# Reading a minibinder's interface with a DUF2218 protein

The target is a DUF2218 domain-containing protein from Xanthomonadaceae: MAGRARRRGVTQHCAGGGGGAAGRAYTRFPPMLPGMPPMPASRTTVASNDAARLLRTLCNHWRHKFELRRDSDTHAHIPFAEAATADFDVEGDALAIRVVHADAAGLARLQQVIESHLQRFARDETLAFDWRD

The starting binder, an 86-residue helical miniprotein: MPLSALLTPEERRRFREFLSRDAPSLSPARQDEWIEAMLSGARSRLTGEPSPAAERLERERPGFFGVARAALSDPLDERLRAAVRR

This is the structural model for those sequences.
């Protein structure tokens, strides 16, 4: 599970203070295990004069491909895969978007796919995307 | 009959272009295998029947095919549903 994975798991471990005999064969420090770096993630908040319609249209477009989930009229979660997800929140005159992917190249591609779909659905409105960590 | 027979020539070209950009080491034969595996995974979601090929590919490239399917045209999904009904 990504998104929150970067919390944690990490530092206790120095506590291991050189835990047991096993860890010493290759490193003098606890190794950073494959679960430690968080999955690549990014977010943007997109201004729109009808953010709710954009989200509704996007969900209608993808609902037959993915098991998307609407927690409310203002929220959606789209699992493109276990390791590739997006979350959408309508916040006033904006659509907040968070994306997660197993690797940075896939994250960039997911951003592009979401952008192209939303821009097509926006008709005469030009959307601006400023993705951040 | 392979599931890739459901693709139009344009759709097949788009899939190969996607794979050539985002998985450039694949030979054409491997590209065809990946396309078939992805379509089998899409069928699996419709039927509930597992697709071992799609599962292997997801382990090899986590998240890759979900993004590829998000770019697919809706007419392909309709054709998959029709093929599932028999």
């Amino acid at each position: 599970m990504a998104g929150r994975a970067r919390r944690r798991g990490v530092t206790q471990h120095c506590a291991g203070g050189g835990g047991g005999a096993a860890g010493r064969a290759y490193t003098r420090f606890p190794p950073m295990l494959p679960g430690m770096p968080p999955m690549p993630a990014s977010r943007t908040t997109v201004a729109s004069n009808d953010a709710a319609r954009l989200l509704r249209t996007l969900c209608n477009h993808w609902r037959h491909k993915f098991e998307l989930r609407r927690d409310s009229d203002t929220h959606a979660h789209i699992p493109f895969a276990e390791a590739a997800t997006a979350d959408f929140d309508v916040e006033g005159d904006a659509l907040a978007i968070r994306v997660v992917h197993a690797d940075a190249a896939g994250l960039a591609r997911l951003q592009q796919v979401i952008e192209s779909h939303l821009q097509r659905f926006a008709r005469d409105e030009t959307l601006a995307f400023d993705w951040r960590d | 009959m392979p599931l890739s027979a459901l693709l139009t020539p344009e759709e097949r070209r788009r899939f190969r272009e996607f794979l050539s950009r985002d998985a450039p080491s694949l030979s054409p034969a491997r590209q065809d295998e990946w396309i078939e595996a992805m379509l089998s995974g899409a069928r699996s979601r419709l039927t509930g029947e597992p697709s071992p090929a799609a599962e292997r590919l997801e382990r090899e490239r986590p998240g890759f095919f979900g993004v590829a399917r998000a770019a697919l045209s809706d007419p392909l999904d309709e054709r998959l549903r029709a093929a599932v009904r028999r």

## The site

The site includes a helical stretch of the target from H61 to K65, the neighbouring aromatic residues F66 and F80, the strand residue H101, and a helix bearing R109, L110, V113 and R120. All structures and effects described here come from computation, and none from experiment.

Mutations are always in the binder, and helix numbers refer to it too. Each mutant is compared with the parent, meaning the best design so far.

## Helix 4 and the surrounding contacts

Q: What do R69I and A70P, both in helix 4, do to the starting design?

A: They are expected to hurt. I69 still lies against target K65 and F66 but cannot make arginine's side-chain hydrogen bond to the K65 backbone. P70 keeps alanine's place against target W62, F66 and F80 and also reaches V113. Proline may strain the helix, though neither mutation is tested alone.

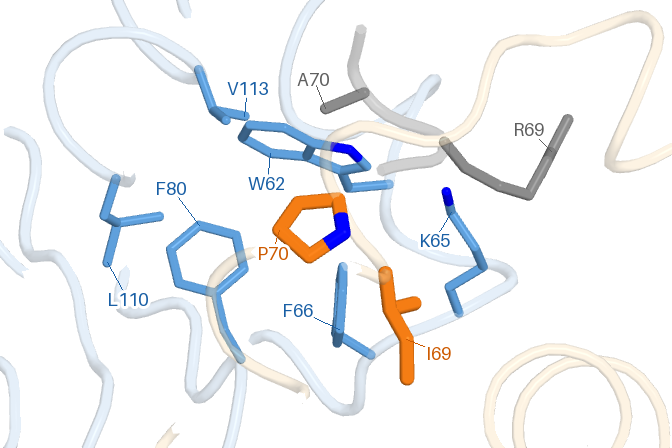
R69I and A70P near target W62, K65, F66 and F80, with old side chains gray, new ones orange and target residues blue. Here and below, any dashes link polar atoms that lie close in one sampled model; some don't hold up in repeat predictions, and the text doesn't count them.

Q: What about R69N alone?

A: This is expected to help, and the mutant becomes the parent. N69 also gives up the side-chain hydrogen bond, so that bond appears dispensable, while its backbone still holds target K65. Elsewhere, binder D74 gains a salt bridge to target R120, binder L46 meets target H64, and binder R45 moves its hydrogen bond from the target's K65 backbone to that of F80. The benefit may lie in these adjustments.

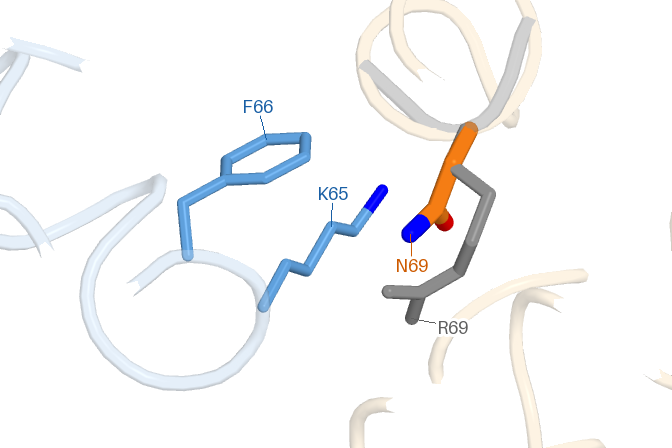
R69N beside target K65 and F66.

Q: How do R45Y in helix 2, F64L in helix 4 and R81F in helix 5 fare together?

A: The trio is expected to hurt badly. Y45 spreads over target H64, K65 and F66, but F81 loses arginine's contact with target H64, and binder D74 loses its salt bridge. L64, like the phenylalanine it replaces, only grazes target H101. The losses seem to outweigh tyrosine's gains.

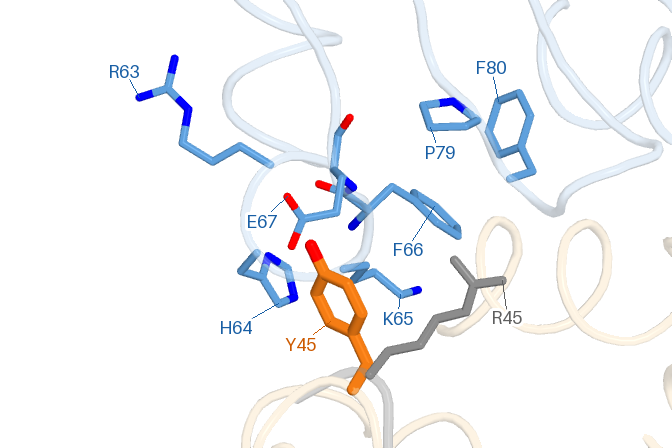
R45Y near target H64, K65, F66 and E67.

Q: What follows from R59G in helix 3 with A70M?

A: They are expected to hurt severely, and no reliable complex is predicted. Binder R59 had no lasting target contact, whereas A70 nestled against target W62, F66 and F80. Methionine may be too long for that space, and glycine may also loosen helix 3.

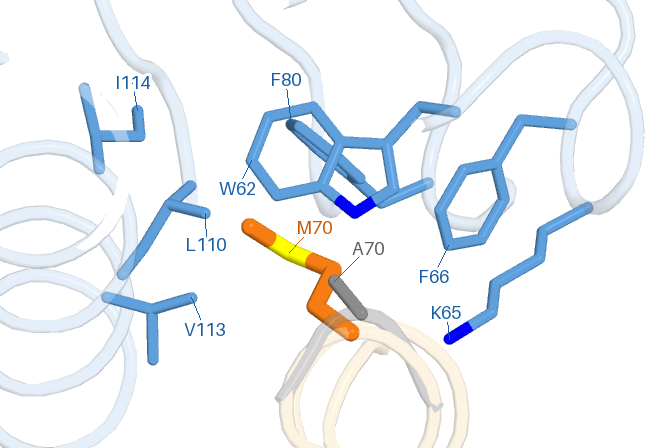
A70M among target W62, F66 and F80.

Q: How does the binder take L46I in helix 2, N69V, and L72I in the loop after helix 4?

A: This set is expected to hurt greatly. V69 keeps asparagine's contacts, but I46 drops leucine's contact with target H64. I72 gains a backbone hydrogen bond to target K65, while binder D77 loses its salt bridge to that lysine.

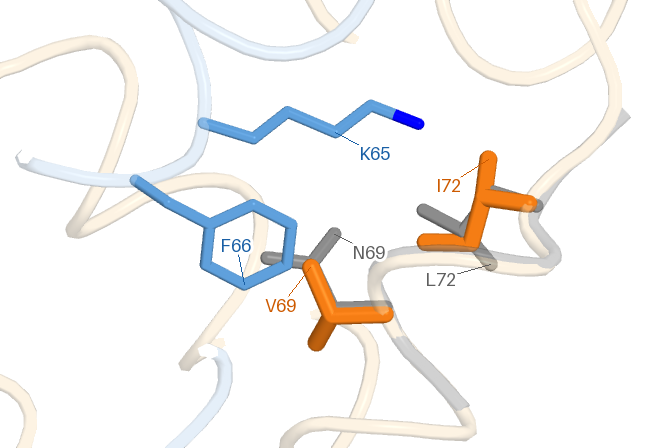
N69V and L72I beside target K65 and F66.

## The edge at target H64 and K65

Q: What does R45M do by itself?

A: It is expected to hurt. Arginine rested on target F66 and donated a hydrogen bond to the F80 backbone. Methionine's side chain cannot make that bond, and here it only brushes target H64, K65 and F66. The bridge from binder D74 to target R120 also disappears.

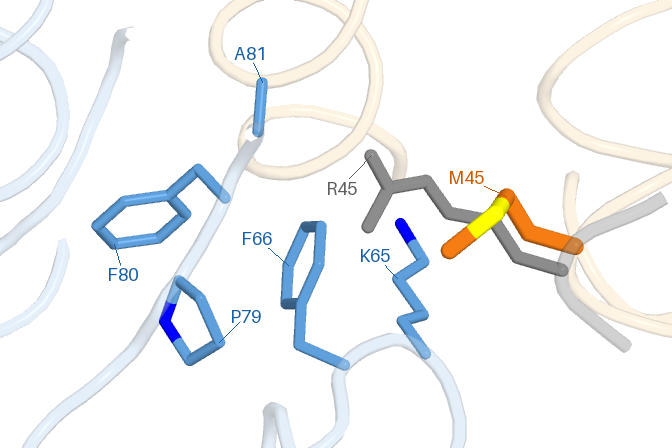
R45M near target K65, F66 and F80.

Q: Can histidine stand in for arginine, as R81H?

A: The swap is expected to hurt. H81 still touches target H64, but binder L46 no longer does, and binder R45 trades the target's F80 backbone for that of K65. The shorter side chain may let this edge settle less favorably.

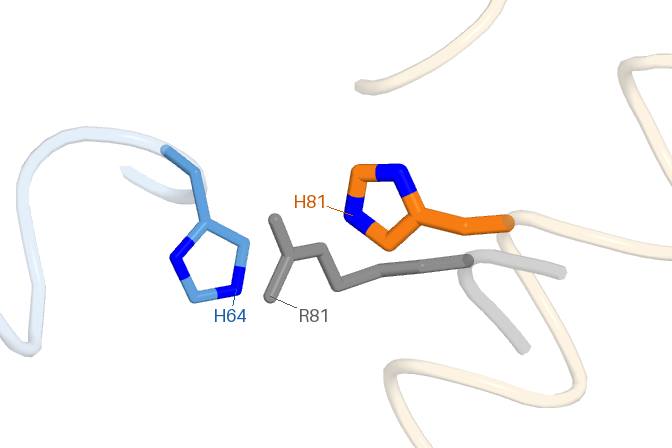
R81H beside target H64.

Q: And L72I on its own?

A: This small change is expected to hurt a great deal. Leucine hardly reached target K65, and isoleucine adds a backbone hydrogen bond to it. Yet the bridge from binder D77 to K65 is lost again, along with binder L46's contact with target H64. Branching next to the backbone may reshape the loop leading into helix 5. L72I alone could therefore account for the earlier triple mutant's result.

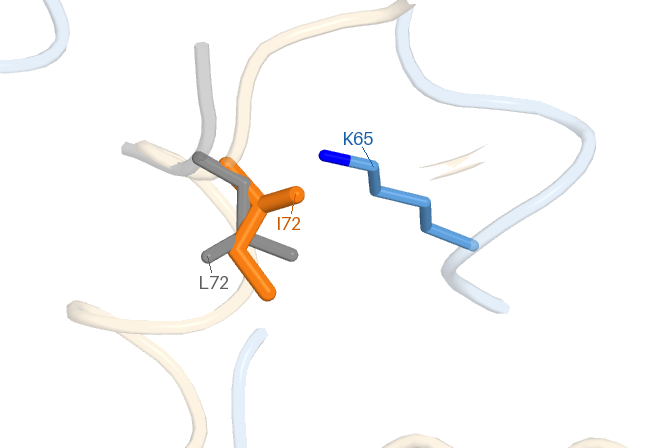
L72I beside target K65.

## Target R109, H101 and the aromatic patch

Q: What comes of D22E in helix 1 with A54V in helix 3?

A: The pair is expected to help, giving a new parent. E22 keeps aspartate's salt bridge to target R109, perhaps more comfortably with its longer reach. Position 54 has no persistent target contact before or after. A few contacts elsewhere fade, including binder R45's bond to target F80, so the contacts do not explain the gain.

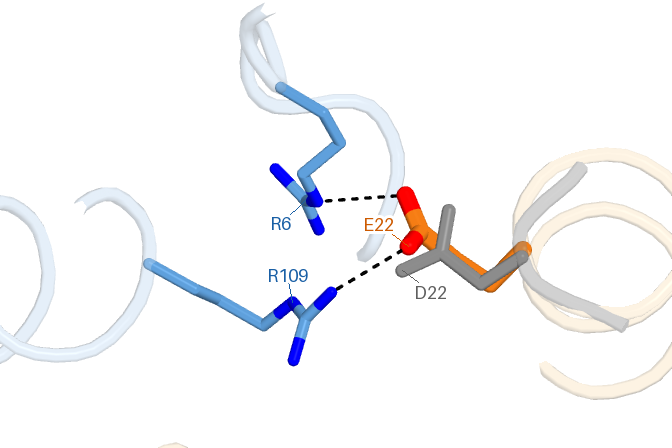
D22E near target R6 and R109, with the old binder laid onto the new pose.

Q: What happens with G63P, in the loop before helix 4, plus R81M?

A: They are expected to hurt considerably. P63 keeps glycine's backbone hydrogen bond to target H101 and adds packing against A83, A84, H101 and A102. M81 still meets target H64, but binder D77 loses its hydrogen bond there. The loop may need glycine's flexibility, or the edge may need arginine's polarity.

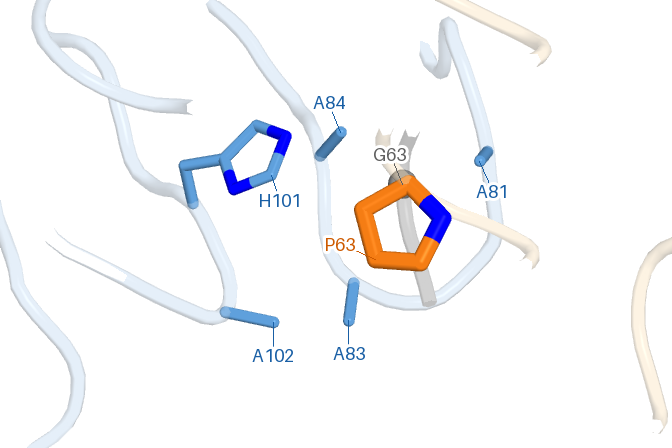
G63P near target A83, A84, H101 and A102.

Q: Where do E22D, F64S and A70L lead?

A: They are expected to hurt heavily, leaving no trustworthy docked structure. Aspartate at 22 already bridged to target R109 in earlier designs, so suspicion falls on the other two. Leucine may crowd target W62, F66 and F80, while serine removes a large hydrophobic side chain near target H101.

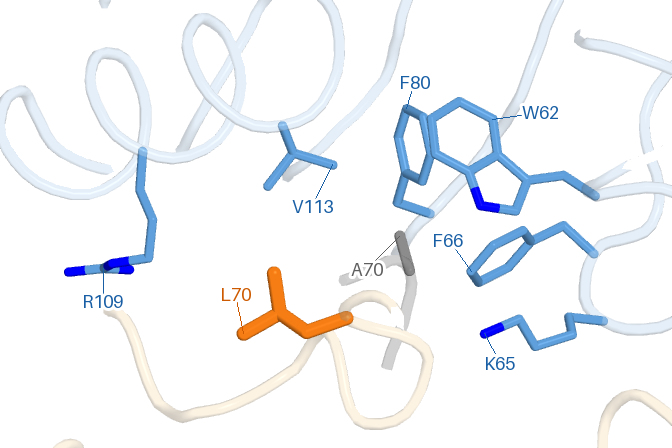
A70L near target W62, F66 and F80, with the mutant laid onto the parent's pose.

Q: How about G63W together with D74L in helix 5?

A: This pair is expected to hurt sharply, and the binder's placement becomes uncertain. Tryptophan puts great bulk where glycine's backbone bonded to target H101, and leucine cannot replace aspartate's salt bridge to target R120. Either could be responsible.

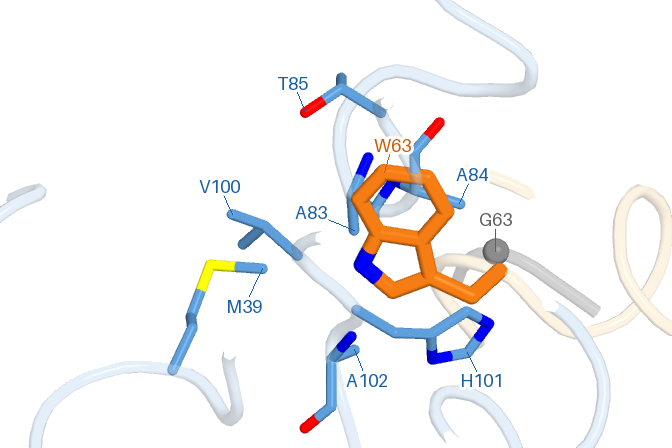
G63W near target A83, A84 and H101, with the mutant laid onto the parent's pose.

## The face around target K65 and F66

Q: What is the effect of R45K, N69R and R81K?

A: They are expected to hurt markedly. Arginine at 45 lay along target H64 through E67, and at 81 against H64, but both lysines make only glancing contact. R69 bonds to the target's K65 backbone through its side chain instead of its main chain, and binder D74 loses target R120. Keeping the charge at 45 and 81 does not preserve the packing.

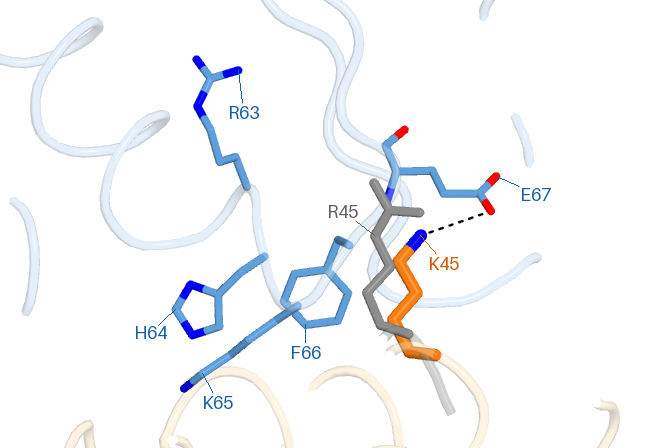
R45K near target H64, K65, F66 and E67.

Q: What if R45M is joined by E55R in helix 3 and N69Y?

A: Together they are expected to help, and this mutant takes over as parent. M45 lies against target H64, K65 and F66. Y69 keeps the backbone bond to K65 and adds contact with F66, a natural partner for an aromatic ring. Position 55 stays out of contact. The binder also shifts, bringing its E58 onto target A81 and its F64 onto target H101 and D103. Since R45M was unfavorable alone in an earlier parent, its value seems to depend on its surroundings.

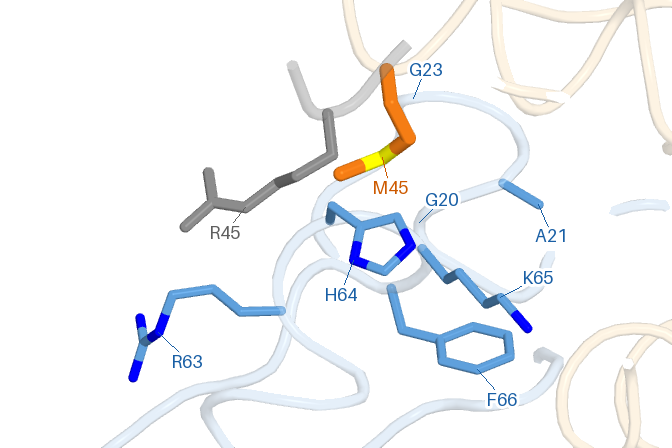
R45M near target H64, K65 and F66.

Q: How do M45E, V54Y and A70V compare with this parent?

A: They are expected to hurt substantially. E45 abandons methionine's packing, and Y54 finds no stable partner. V70 still touches the target's aromatic patch and reaches V113, but loses the backbone hydrogen bond to W62. The binder moves, and although its D74 gains polar contacts, its E58 and F64 lose their packing.

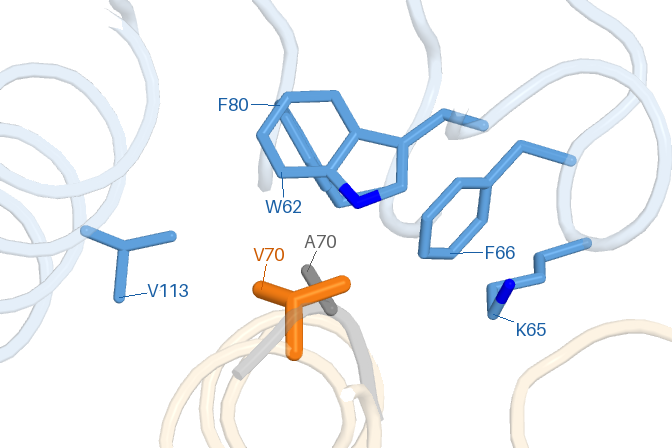
A70V among target W62, F66, F80 and V113.

## Contacts across the binder's helices

Q: What do R59F, V67A in helix 4 and D77L in helix 5 bring?

A: They are expected to hurt drastically, with no dependable pose emerging. Binder R59 made no regular target contact. Alanine, however, shortens the valine that rested on target R109 and L110, and leucine removes aspartate's polar grip on target H64 and K65. Both losses plausibly contribute.

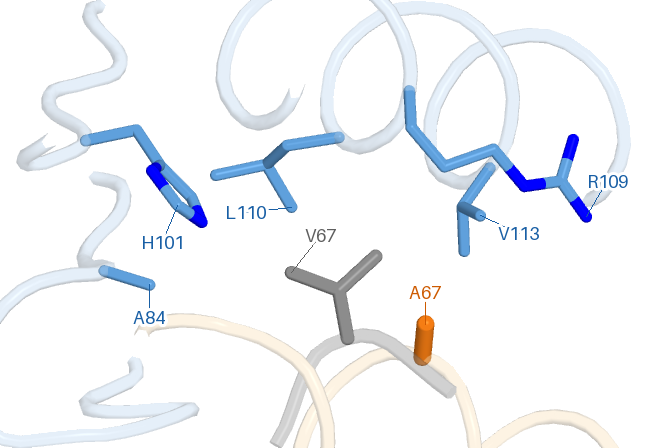
V67A near target R109, L110 and V113, with the mutant laid onto the parent's pose.

Q: What about E22N, S44A in helix 2 and P62V in the loop before helix 4?

A: These are expected to hurt a lot. Neutral N22 touches target R109 but cannot form glutamate's salt bridge. Position 44 remains out of contact, and V62 leans on target A102, which proline only skimmed. The binder repositions, taking its M45 off target H64 and K65 and its E58 off target A81.

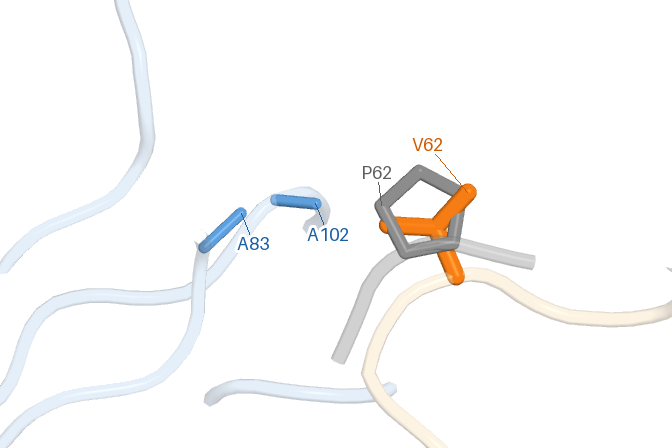
P62V beside target A83 and A102.

Q: How does the design respond to R55E, E58D and F64V?

A: The combination is expected to hurt strongly. V64 loses the ring's packing against target H101, D103 and G106. D58 leaves target A81 and, with E55, meets target F29 as the binder shifts. Binder G63 loses its bond to target H101, and binder R21 comes close to the like-charged target R109.

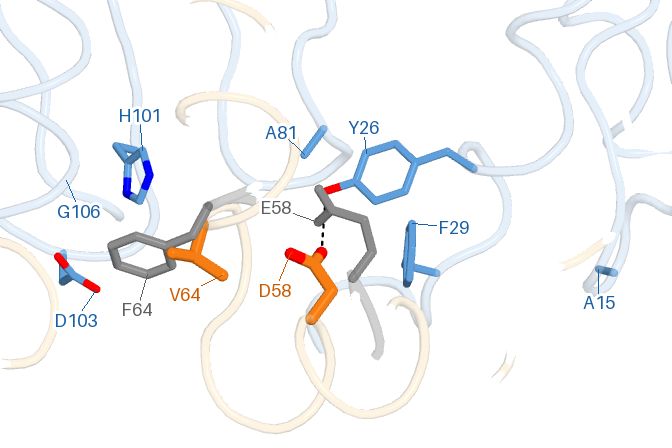
E58D and F64V near target F29, A81, H101 and D103.

## What the target asks of a binder

The best design overall carries D22E, R45M, A54V, E55R and R69Y. It is predicted to be far better than the start, with a confidently modelled interface.

Its sequence is: MPLSALLTPEERRRFREFLSREAPSLSPARQDEWIEAMLSGARSMLTGEPSPAVRRLERERPGFFGVAYAALSDPLDERLRAAVRR

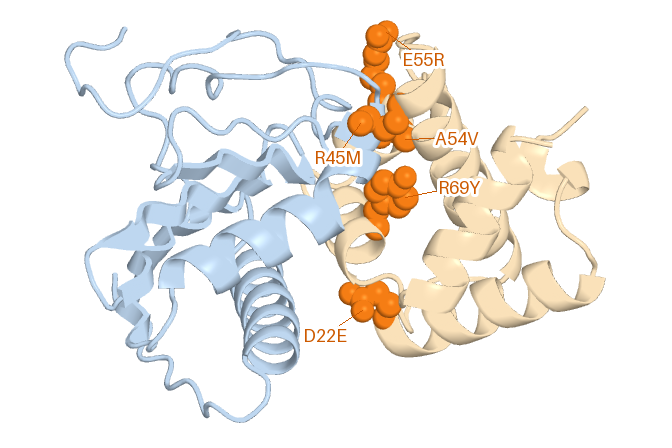
The final complex, with the target pale blue, the binder pale orange and side chains that differ from the start as orange spheres.

At the centre, the predictions favor a small alanine at binder position 70, against target W62, F66 and F80, with its backbone bonded to W62. Every mutant with something larger there fares worse, though each carries other mutations too. Hydrophobic side chains surround it: binder V67 on target R109 and L110, A71 on V113, F64 on H101, D103 and G106, and M45 and Y69 on K65 and F66. Methionine at 45 is favored only alongside R55 and Y69.

Around the edge, the predictions favor acidic side chains facing the target's basic ones: binder E22 with R109, D74 with R120, and D77 with K65. They also favor arginine at binder position 81 against target H64, glycine at 63 beside target H101, and leucine at 72.

The changes to avoid, on these predictions, are bulk at 63 or 70, smaller side chains at 64 or 67, isoleucine at 72, and loss of the acidic groups. Of these, only L72I is tested in isolation, and it shows how a new hydrogen bond can come at the cost of contacts elsewhere.